# Reading a minibinder interface with RNA polymerase subunit beta

The starting design is a 77-residue minibinder that rests mainly its second and fourth helices against a sequence from Nocardia DNA-directed RNA polymerase subunit beta.

Target: MEYVPFGDTPYTRCLYYRQVCNLPASIDPPELGRIVIRADNVWALMMPSALGLAVKKDLQRCRTHEAGDGAGPIISHVRSGRWSFLIQPDLPDDTALFAEMFRLDVSVVRTGATIALPSPTDRGELFRRWIQPPRSDFRPSGSIVIESIRACAGHSGWLRTPTGPAR

Starting design: MKLSKEEIKKIIEELIEQDIDIMSFVYDKHRDQVTEFISLLKEVVDKMGTKRAKKHKKRVAAYLNDNGEGELLKLLL

In silico complex, binder last:
């Protein structure tokens, strides 16, 4: 297969998402050039950007997937101040887990829900942008991201990650 | 089987009381009635009047905005 560029139109970007990232992206509605996926083989964890930054650093330091960049694809929703981590759909159907995440201001986006991906036509340029763009089909385990969320939220900051492993 | 307006209101109240993410639940269990759930959410939150209820409405609004569901978002206003 030939090189597939990142794309500077909705159609070429959508092709990149589908062919390089294995994201089931479609343009809907076409007149807006909005790029969406229906969560199924990809889920998301949406969280405040401050928590997201800490989680991203934690995942990168821990190298949760030895061949990848650790944190995987991350979208910034600039106007709301929230980040979305695209994850593998491996979280248990556990009401207590979902309530715990809700109380930490983390949204668990599971099968059936819409996930908007950055599109070249996103107006205002403050809607959606990649913090960490996808470069392959890699996505971290949702369980590993959950563990990172707990560590980052539970310790009043980022002091616990790798700097204090041995006890 | 489609839920009635009163059934939807009751479910919304229960989700709020249990701190279950409304959008996650609705897409998982009642995808064909997403619009109905959103259209009734404001009324239920106003009736309950609690900080918890308002937090849930705010989280739904943030989700809809972030994922480009502007038409659904208008139903909360």
């Amino acid at each position: 297969m030939e090189y597939v560029p990142f794309g500077d139109t909705p159609y070429t970007r959508c092709l990149y998402y589908r062919q390089v990232c294995n994201l089931p992206a479609s343009i809907d509605p076409p007149e807006l050039g909005r790029i969406v996926i229906r969560a199924d083989n990809v889920w998301a964890l949406m969280m405040p950007s401050a928590l997201g930054l800490a989680v991203k650093k934690d995942l990168q330091r821990c190298r949760t997937h030895e061949a990848g960049d650790g944190a995987g694809p991350i979208i910034s929703h600039v106007r709301s101040g929230r980040w979305s981590f695209l994850i593998q759909p491996d979280l248990p159907d556990d009401t207590a887990l979902f309530a715990e995440m809700f109380r930490l201001d983390v949204s668990v986006v599971r099968t059936g829900a819409t996930i908007a991906l950055p599109s070249p036509t996103d107006r205002g340029e403050l809607f959606r942008r990649w913090i960490q763009p996808p470069r392959s089909d890699f996505r971290p385990s949702g369980s590993i991201v959950i563990e990172s969320i707990r560590a980052c939220a539970g310790h009043s900051g980022w002091l616990r990650t790798p700097t204090g492993p041995a006890r | 089987m489609k839920l009635s307006k009163e059934e939807i209101k009751k479910i919304i109240e229960e989700l709020i009381e249990q701190d279950i993410d409304i959008m996650s639940f609705v897409y998982d269990k009642h995808r064909d009635q997403v619009t109905e759930f959103i259209s009734l959410l404001k009324e239920v939150v106003d009736k309950m009047g609690t900080k918890r209820a308002k937090k849930h409405k705010k989280r739904v609004a943030a989700y809809l905005n972030d994922n480009g569901e502007g038409e659904l978002l208008k139903l909360l206003l």

From binder helix 2, Ser24 hydrogen-bonds to target Val108 and Arg110. On helix 4, Lys55, His56 and Arg59 gather around target Phe102, while binder Tyr63, Asp66 and Asn67 lie against the target's strands.

All structures and changes in binding here are computed, and none has been checked by measurement. Each step alters the parent sequence, meaning the best design so far, and every substitution is in the binder.

## 1. p.Asp66His

Is the p.Asp66His variant predicted to bind more tightly than the parent sequence?

Result: No, less tightly. On helix 4, Asp66 hydrogen-bonds to target Ser80 and forms a salt bridge with target Arg82. Histidine still rests against target Met46 and His77, but loses both polar links and a backbone hydrogen bond to His77. Aspartate stays.

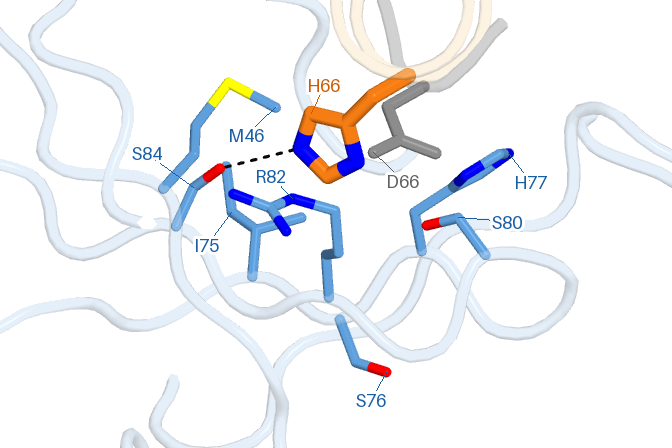
Binder p.Asp66His, with the old side chain gray, the new one orange, and target residues including His77, Ser80 and Arg82 blue. Dashes in these pictures mark polar contacts in a single prediction; the discussion ignores those that don't recur across predictions.

## 2. p.Asp66Ile

How does p.Asp66Ile affect the modelled bound state?

Result: It is destabilised. Isoleucine touches target Met46, His77, Ser80 and Arg82, but its hydrocarbon side chain can neither hydrogen-bond nor pair with a charge. Packing apparently cannot replace the polar contacts, and the parent sequence stands.

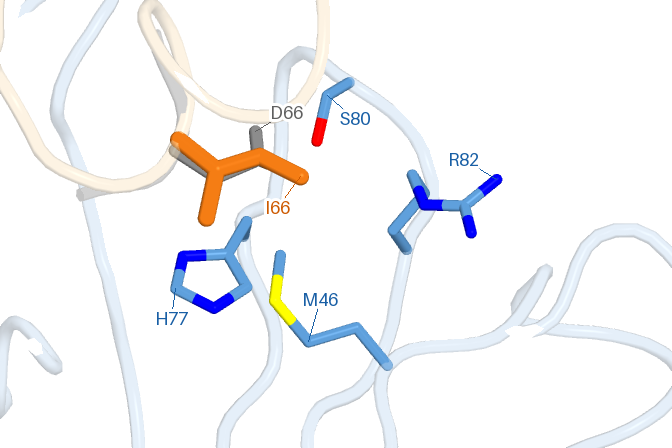
Binder p.Asp66Ile among target Met46, His77, Ser80 and Arg82.

## 3. p.Tyr27Lys/p.Arg59Ile

Does p.Tyr27Lys/p.Arg59Ile strengthen the binder's predicted hold?

Result: No, predicted binding gets far weaker. On helix 2, Tyr27 lies against target Gly112 and Ala113; lysine gives this up and puts a positive charge near target Arg38. On helix 4, Arg59 pairs with target Asp105 and hydrogen-bonds to target Ser107 and the backbone of Phe102 and Val106. Isoleucine keeps only packing against Phe102. Either substitution could dominate the loss, and neither is kept.

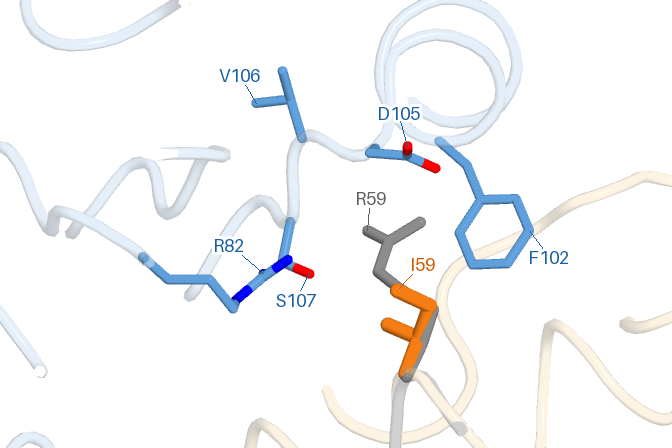
Binder p.Arg59Ile with target Arg82, Phe102, Asp105, Val106 and Ser107.

## 4. p.Asp28Glu/p.Glu69Ile

Should we expect p.Asp28Glu/p.Glu69Ile to bind more tightly than the parent sequence?

Result: No, it is predicted to bind about as tightly. Asp28 on helix 2 only grazes the target; the longer glutamate reaches target Arg110 but also nears the negative target Asp93. In the loop after helix 4, Ile69 loses glutamate's hydrogen bond to target Thr114. These effects may cancel or may each be small. The parent sequence is unchanged.

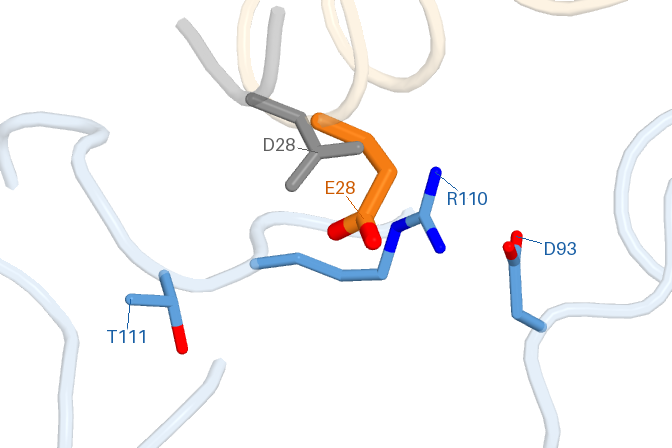
Binder p.Asp28Glu beside target Asp93, Arg110 and Thr111.

## 5. p.Ser24Lys/p.Asp66Gln

What does p.Ser24Lys/p.Asp66Gln do to the computed bound state?

Result: It is greatly destabilised. The variant cannot be placed reliably on the target, so its contacts are unknown. Lysine may be too bulky where Ser24 meets the backbone of target Val108, and glutamine removes the charge of binder Asp66, but the two effects cannot be separated. Both are dropped.

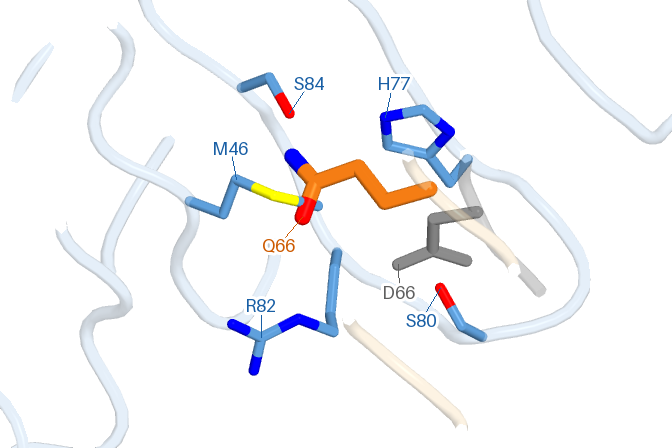
Binder p.Asp66Gln, with the variant superimposed on the earlier design's pose, near target Met46, His77, Ser80 and Arg82.

## 6. p.Asn65Glu/p.Gly70Asp

Is p.Asn65Glu/p.Gly70Asp expected to strengthen the binder's grip?

Result: Yes, it strengthens predicted binding. Asn65 on helix 4 and Gly70 on helix 5 hardly engage the target. Their replacements form salt bridges, Glu65 with target Arg79 and Asp70 with target Arg34. Matching these positive charges probably explains the gain, though neither substitution is tested alone. Both enter the parent sequence.

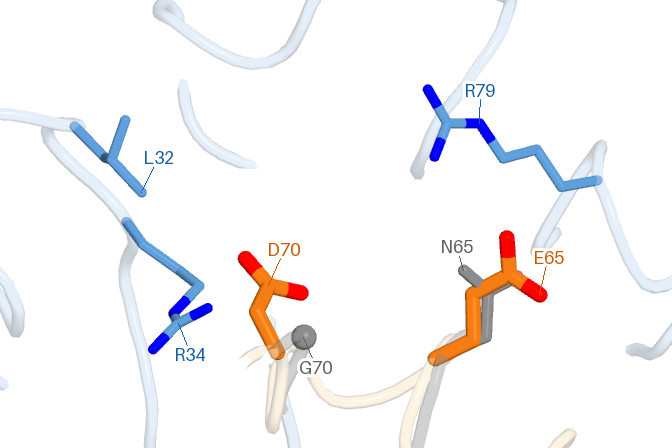
Binder p.Asn65Glu/p.Gly70Asp with target Leu32, Arg34 and Arg79.

## 7. p.Tyr63Phe/p.Gly68Asn

Does the modelled p.Tyr63Phe/p.Gly68Asn variant bind more tightly than its parent sequence?

Result: No, less tightly. On helix 4, Phe63 contacts target Met46 and Val109 but lacks the hydroxyl with which tyrosine bonds to the backbone of target Thr114. In the following loop, Asn68 trades glycine's backbone hydrogen bond to target Arg34 for packing there and a bond to target Arg128. Either lost bond could matter, and the pair is set aside.

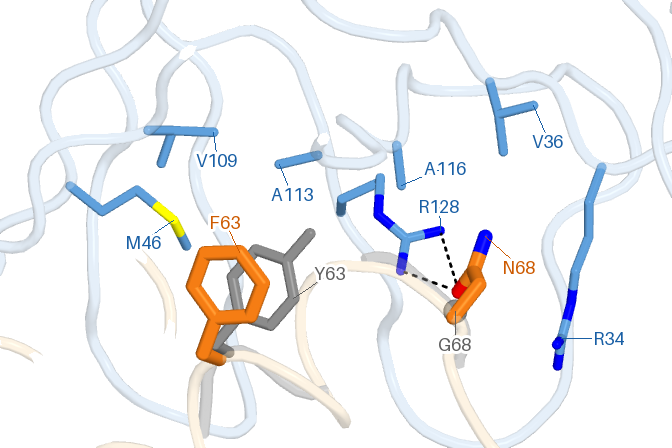
Binder p.Tyr63Phe/p.Gly68Asn near target Arg34, Met46, Val109 and Arg128.

## 8. p.Asp66Ala

How would you characterise the impact of p.Asp66Ala on the predicted bound state?

Result: The bound state is destabilised. Alanine preserves the backbone hydrogen bonds to target His77 and Arg128, but no longer reaches target Met46 or bonds to Ser80. This suggests that the aspartate side chain itself contributes, and Asp66 remains.

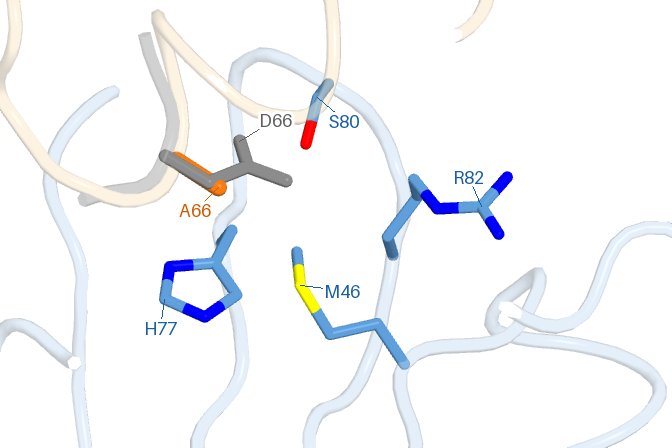
Binder p.Asp66Ala facing target Met46, His77, Ser80 and Arg82.

## 9. p.Gly68Asn

Does p.Gly68Asn alone strengthen the computed hold on the target?

Result: No, predicted binding gets weaker. The loop again loses its backbone hydrogen bond to target Arg34 while gaining a bond to target Arg128. Glycine may allow a backbone shape that asparagine disfavors, and it is retained. Since this substitution hurts by itself, step 7 cannot establish the value of binder Tyr63's hydroxyl.

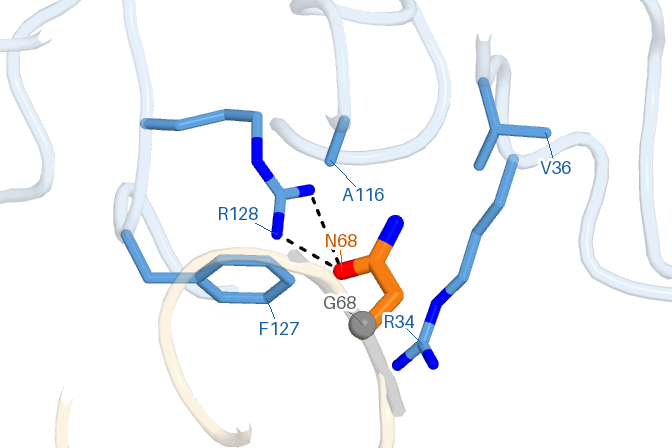
Binder p.Gly68Asn beside target Arg34, Val36, Ala116 and Arg128.

## 10. p.Ala62Asp

Is p.Ala62Asp computed to bind more tightly than the parent sequence?

Result: Yes, more tightly. Ala62 on helix 4 only brushes target Arg82, whereas aspartate settles against target Ser80. Elsewhere, binder Asp21 gains a hydrogen bond to target Ser107. An acid plausibly suits this arginine-rich patch, although it forms no salt bridge in this model. The substitution is carried forward.

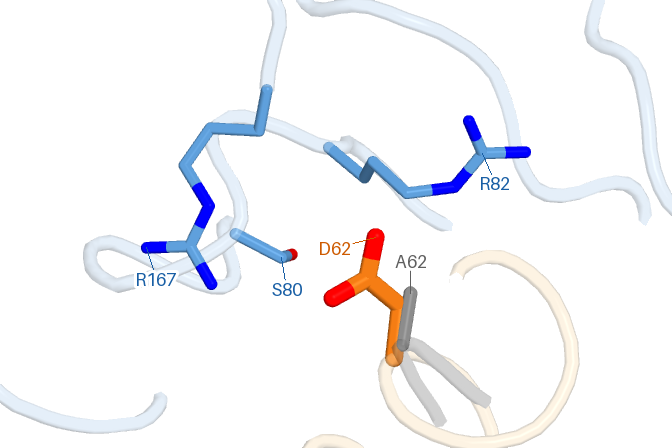
Binder p.Ala62Asp with target Ser80, Arg82 and Arg167.

## 11. p.Ser24Glu

How does the modelled bound state respond to p.Ser24Glu?

Result: It is essentially unaltered. Serine's hydrogen bonds to target Val108 and Arg110 give way to a salt bridge with Arg110 and contact with target Phe98, while the preceding binder loop loses contacts. The exchange appears roughly even, and Ser24 stays.

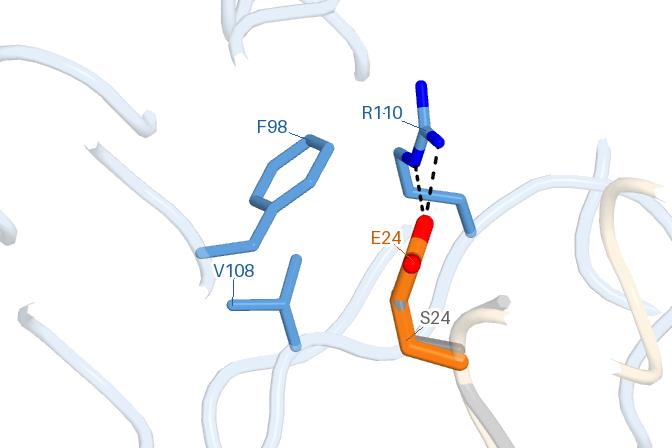
Binder p.Ser24Glu near target Phe98, Val108 and Arg110.

## 12. p.Asn67Trp

Does p.Asn67Trp give the binder a stronger predicted grip?

Result: No, a weaker one. Asn67 on helix 4 hydrogen-bonds to the backbone of target Ala116. Tryptophan touches a wider surface, including target Met46, His77 and Val109, but forfeits that bond. Binder Tyr63 also loses its bond to target Thr114, and binder Asp70 its bridge to target Arg34. The large ring may displace its neighbours, and it is not kept.

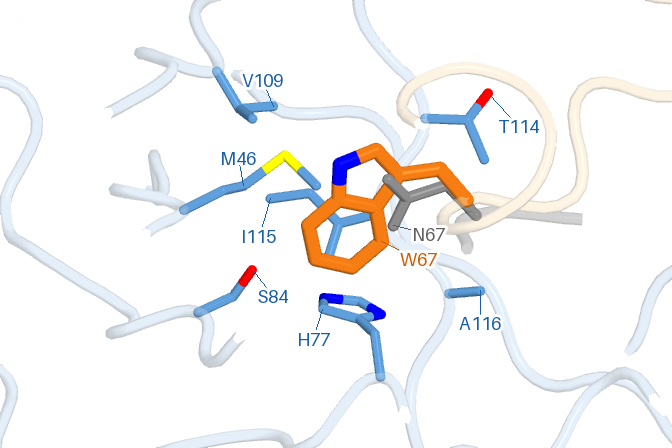
Binder p.Asn67Trp among target Met46, His77, Val109, Thr114 and Ala116.

## 13. p.Asp66Lys

Is the p.Asp66Lys variant expected to bind more tightly than the parent sequence?

Result: No, far less tightly. Lysine retains packing against target Met46 and His77 but loses the hydrogen bond to target Ser80. Binder Glu65 loses its bridge to target Arg79, although binder Asp62 gains one to target Arg82. Reversing the charge among these arginines probably explains why lysine costs more than histidine, isoleucine or alanine. The parent sequence stands.

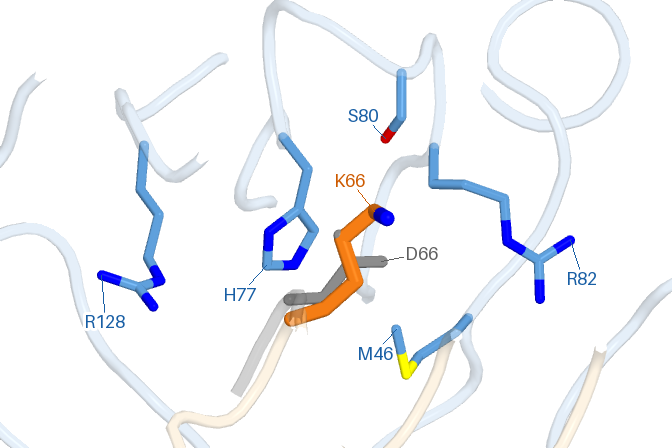
Binder p.Asp66Lys with target Met46, His77, Ser80, Arg82 and Arg128.

## 14. p.Asp28Gly

What is the predicted impact of p.Asp28Gly on the bound state?

Result: The bound state is stabilised. In this parent sequence, Asp28 forms a salt bridge with target Arg110 but sits close to target Asp93. Glycine removes both the attraction and the repulsion. Nearby, binder Ser24 and Phe25 gain packing against target Phe98 and Thr95, respectively, so losing the acid may let helix 2 seat better. Gly28 is adopted.

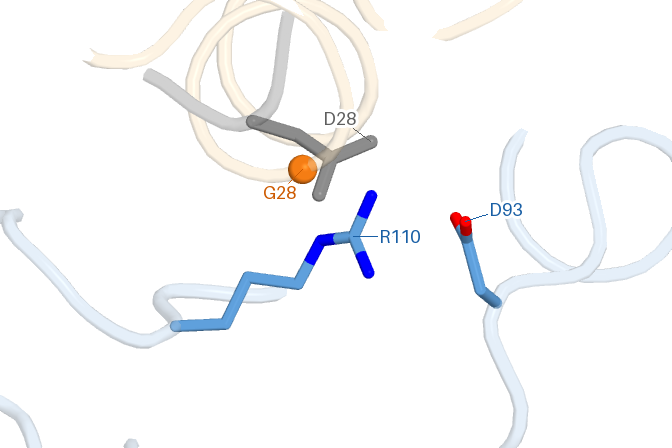
Binder p.Asp28Gly beside target Asp93 and Arg110.

## 15. p.Ile20His/p.His56Met

Does p.Ile20His/p.His56Met strengthen the modelled hold on the target?

Result: No, predicted binding weakens. Binder loop residue 20 shifts its contact from target Thr95 to Ala99, while Met56 on helix 4 rests against target Phe102 as histidine does. Binder Phe25 loses contact with Thr95, and binder Lys55 loses its bridge to target Asp105. Neither substitution can be singled out, and both are discarded.

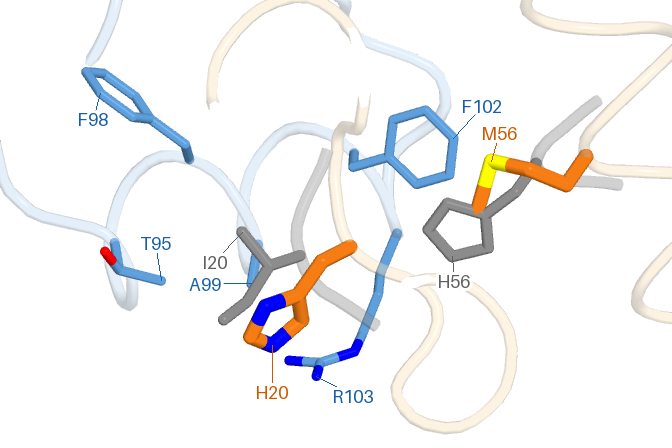
Binder p.Ile20His/p.His56Met near target Thr95, Ala99 and Phe102.

## What this target wants from a binder

The best design carries p.Asp28Gly/p.Ala62Asp/p.Asn65Glu/p.Gly70Asp. It is predicted to bind far better than the start, with a confidently modelled interface.

Final design: MKLSKEEIKKIIEELIEQDIDIMSFVYGKHRDQVTEFISLLKEVVDKMGTKRAKKHKKRVADYLEDNGEDELLKLLL

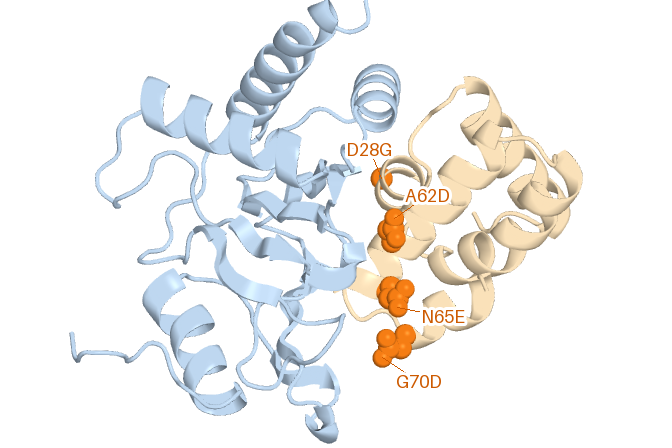
The final complex, with the target pale blue, the binder pale orange and side chains that differ from the start as orange spheres.

The predictions favor acidic side chains facing the target's arginines. In the final model, binder Asp62, Glu65 and Asp66 all pair with target Arg79, and binder Asp70 pairs with target Arg34. Asp66, which also bonds to target Ser80, outperforms every replacement tried. Beside it, the predictions favor a compact hydrogen-bonding asparagine at binder position 67 and glycine at 68.

They also favor keeping binder Tyr27 against target Gly112 and Ala113, and binder Arg59 against target Phe102 and Asp105, although these two are tested only together. Binder position 24 accepts serine or glutamate, while position 28, near target Asp93, does better with glycine than aspartate.

The changes to avoid, by these predictions, are a positive charge at binder position 66, a bulky ring at 67, and extra packing at positions 66 to 68 that comes at the cost of their existing hydrogen bonds.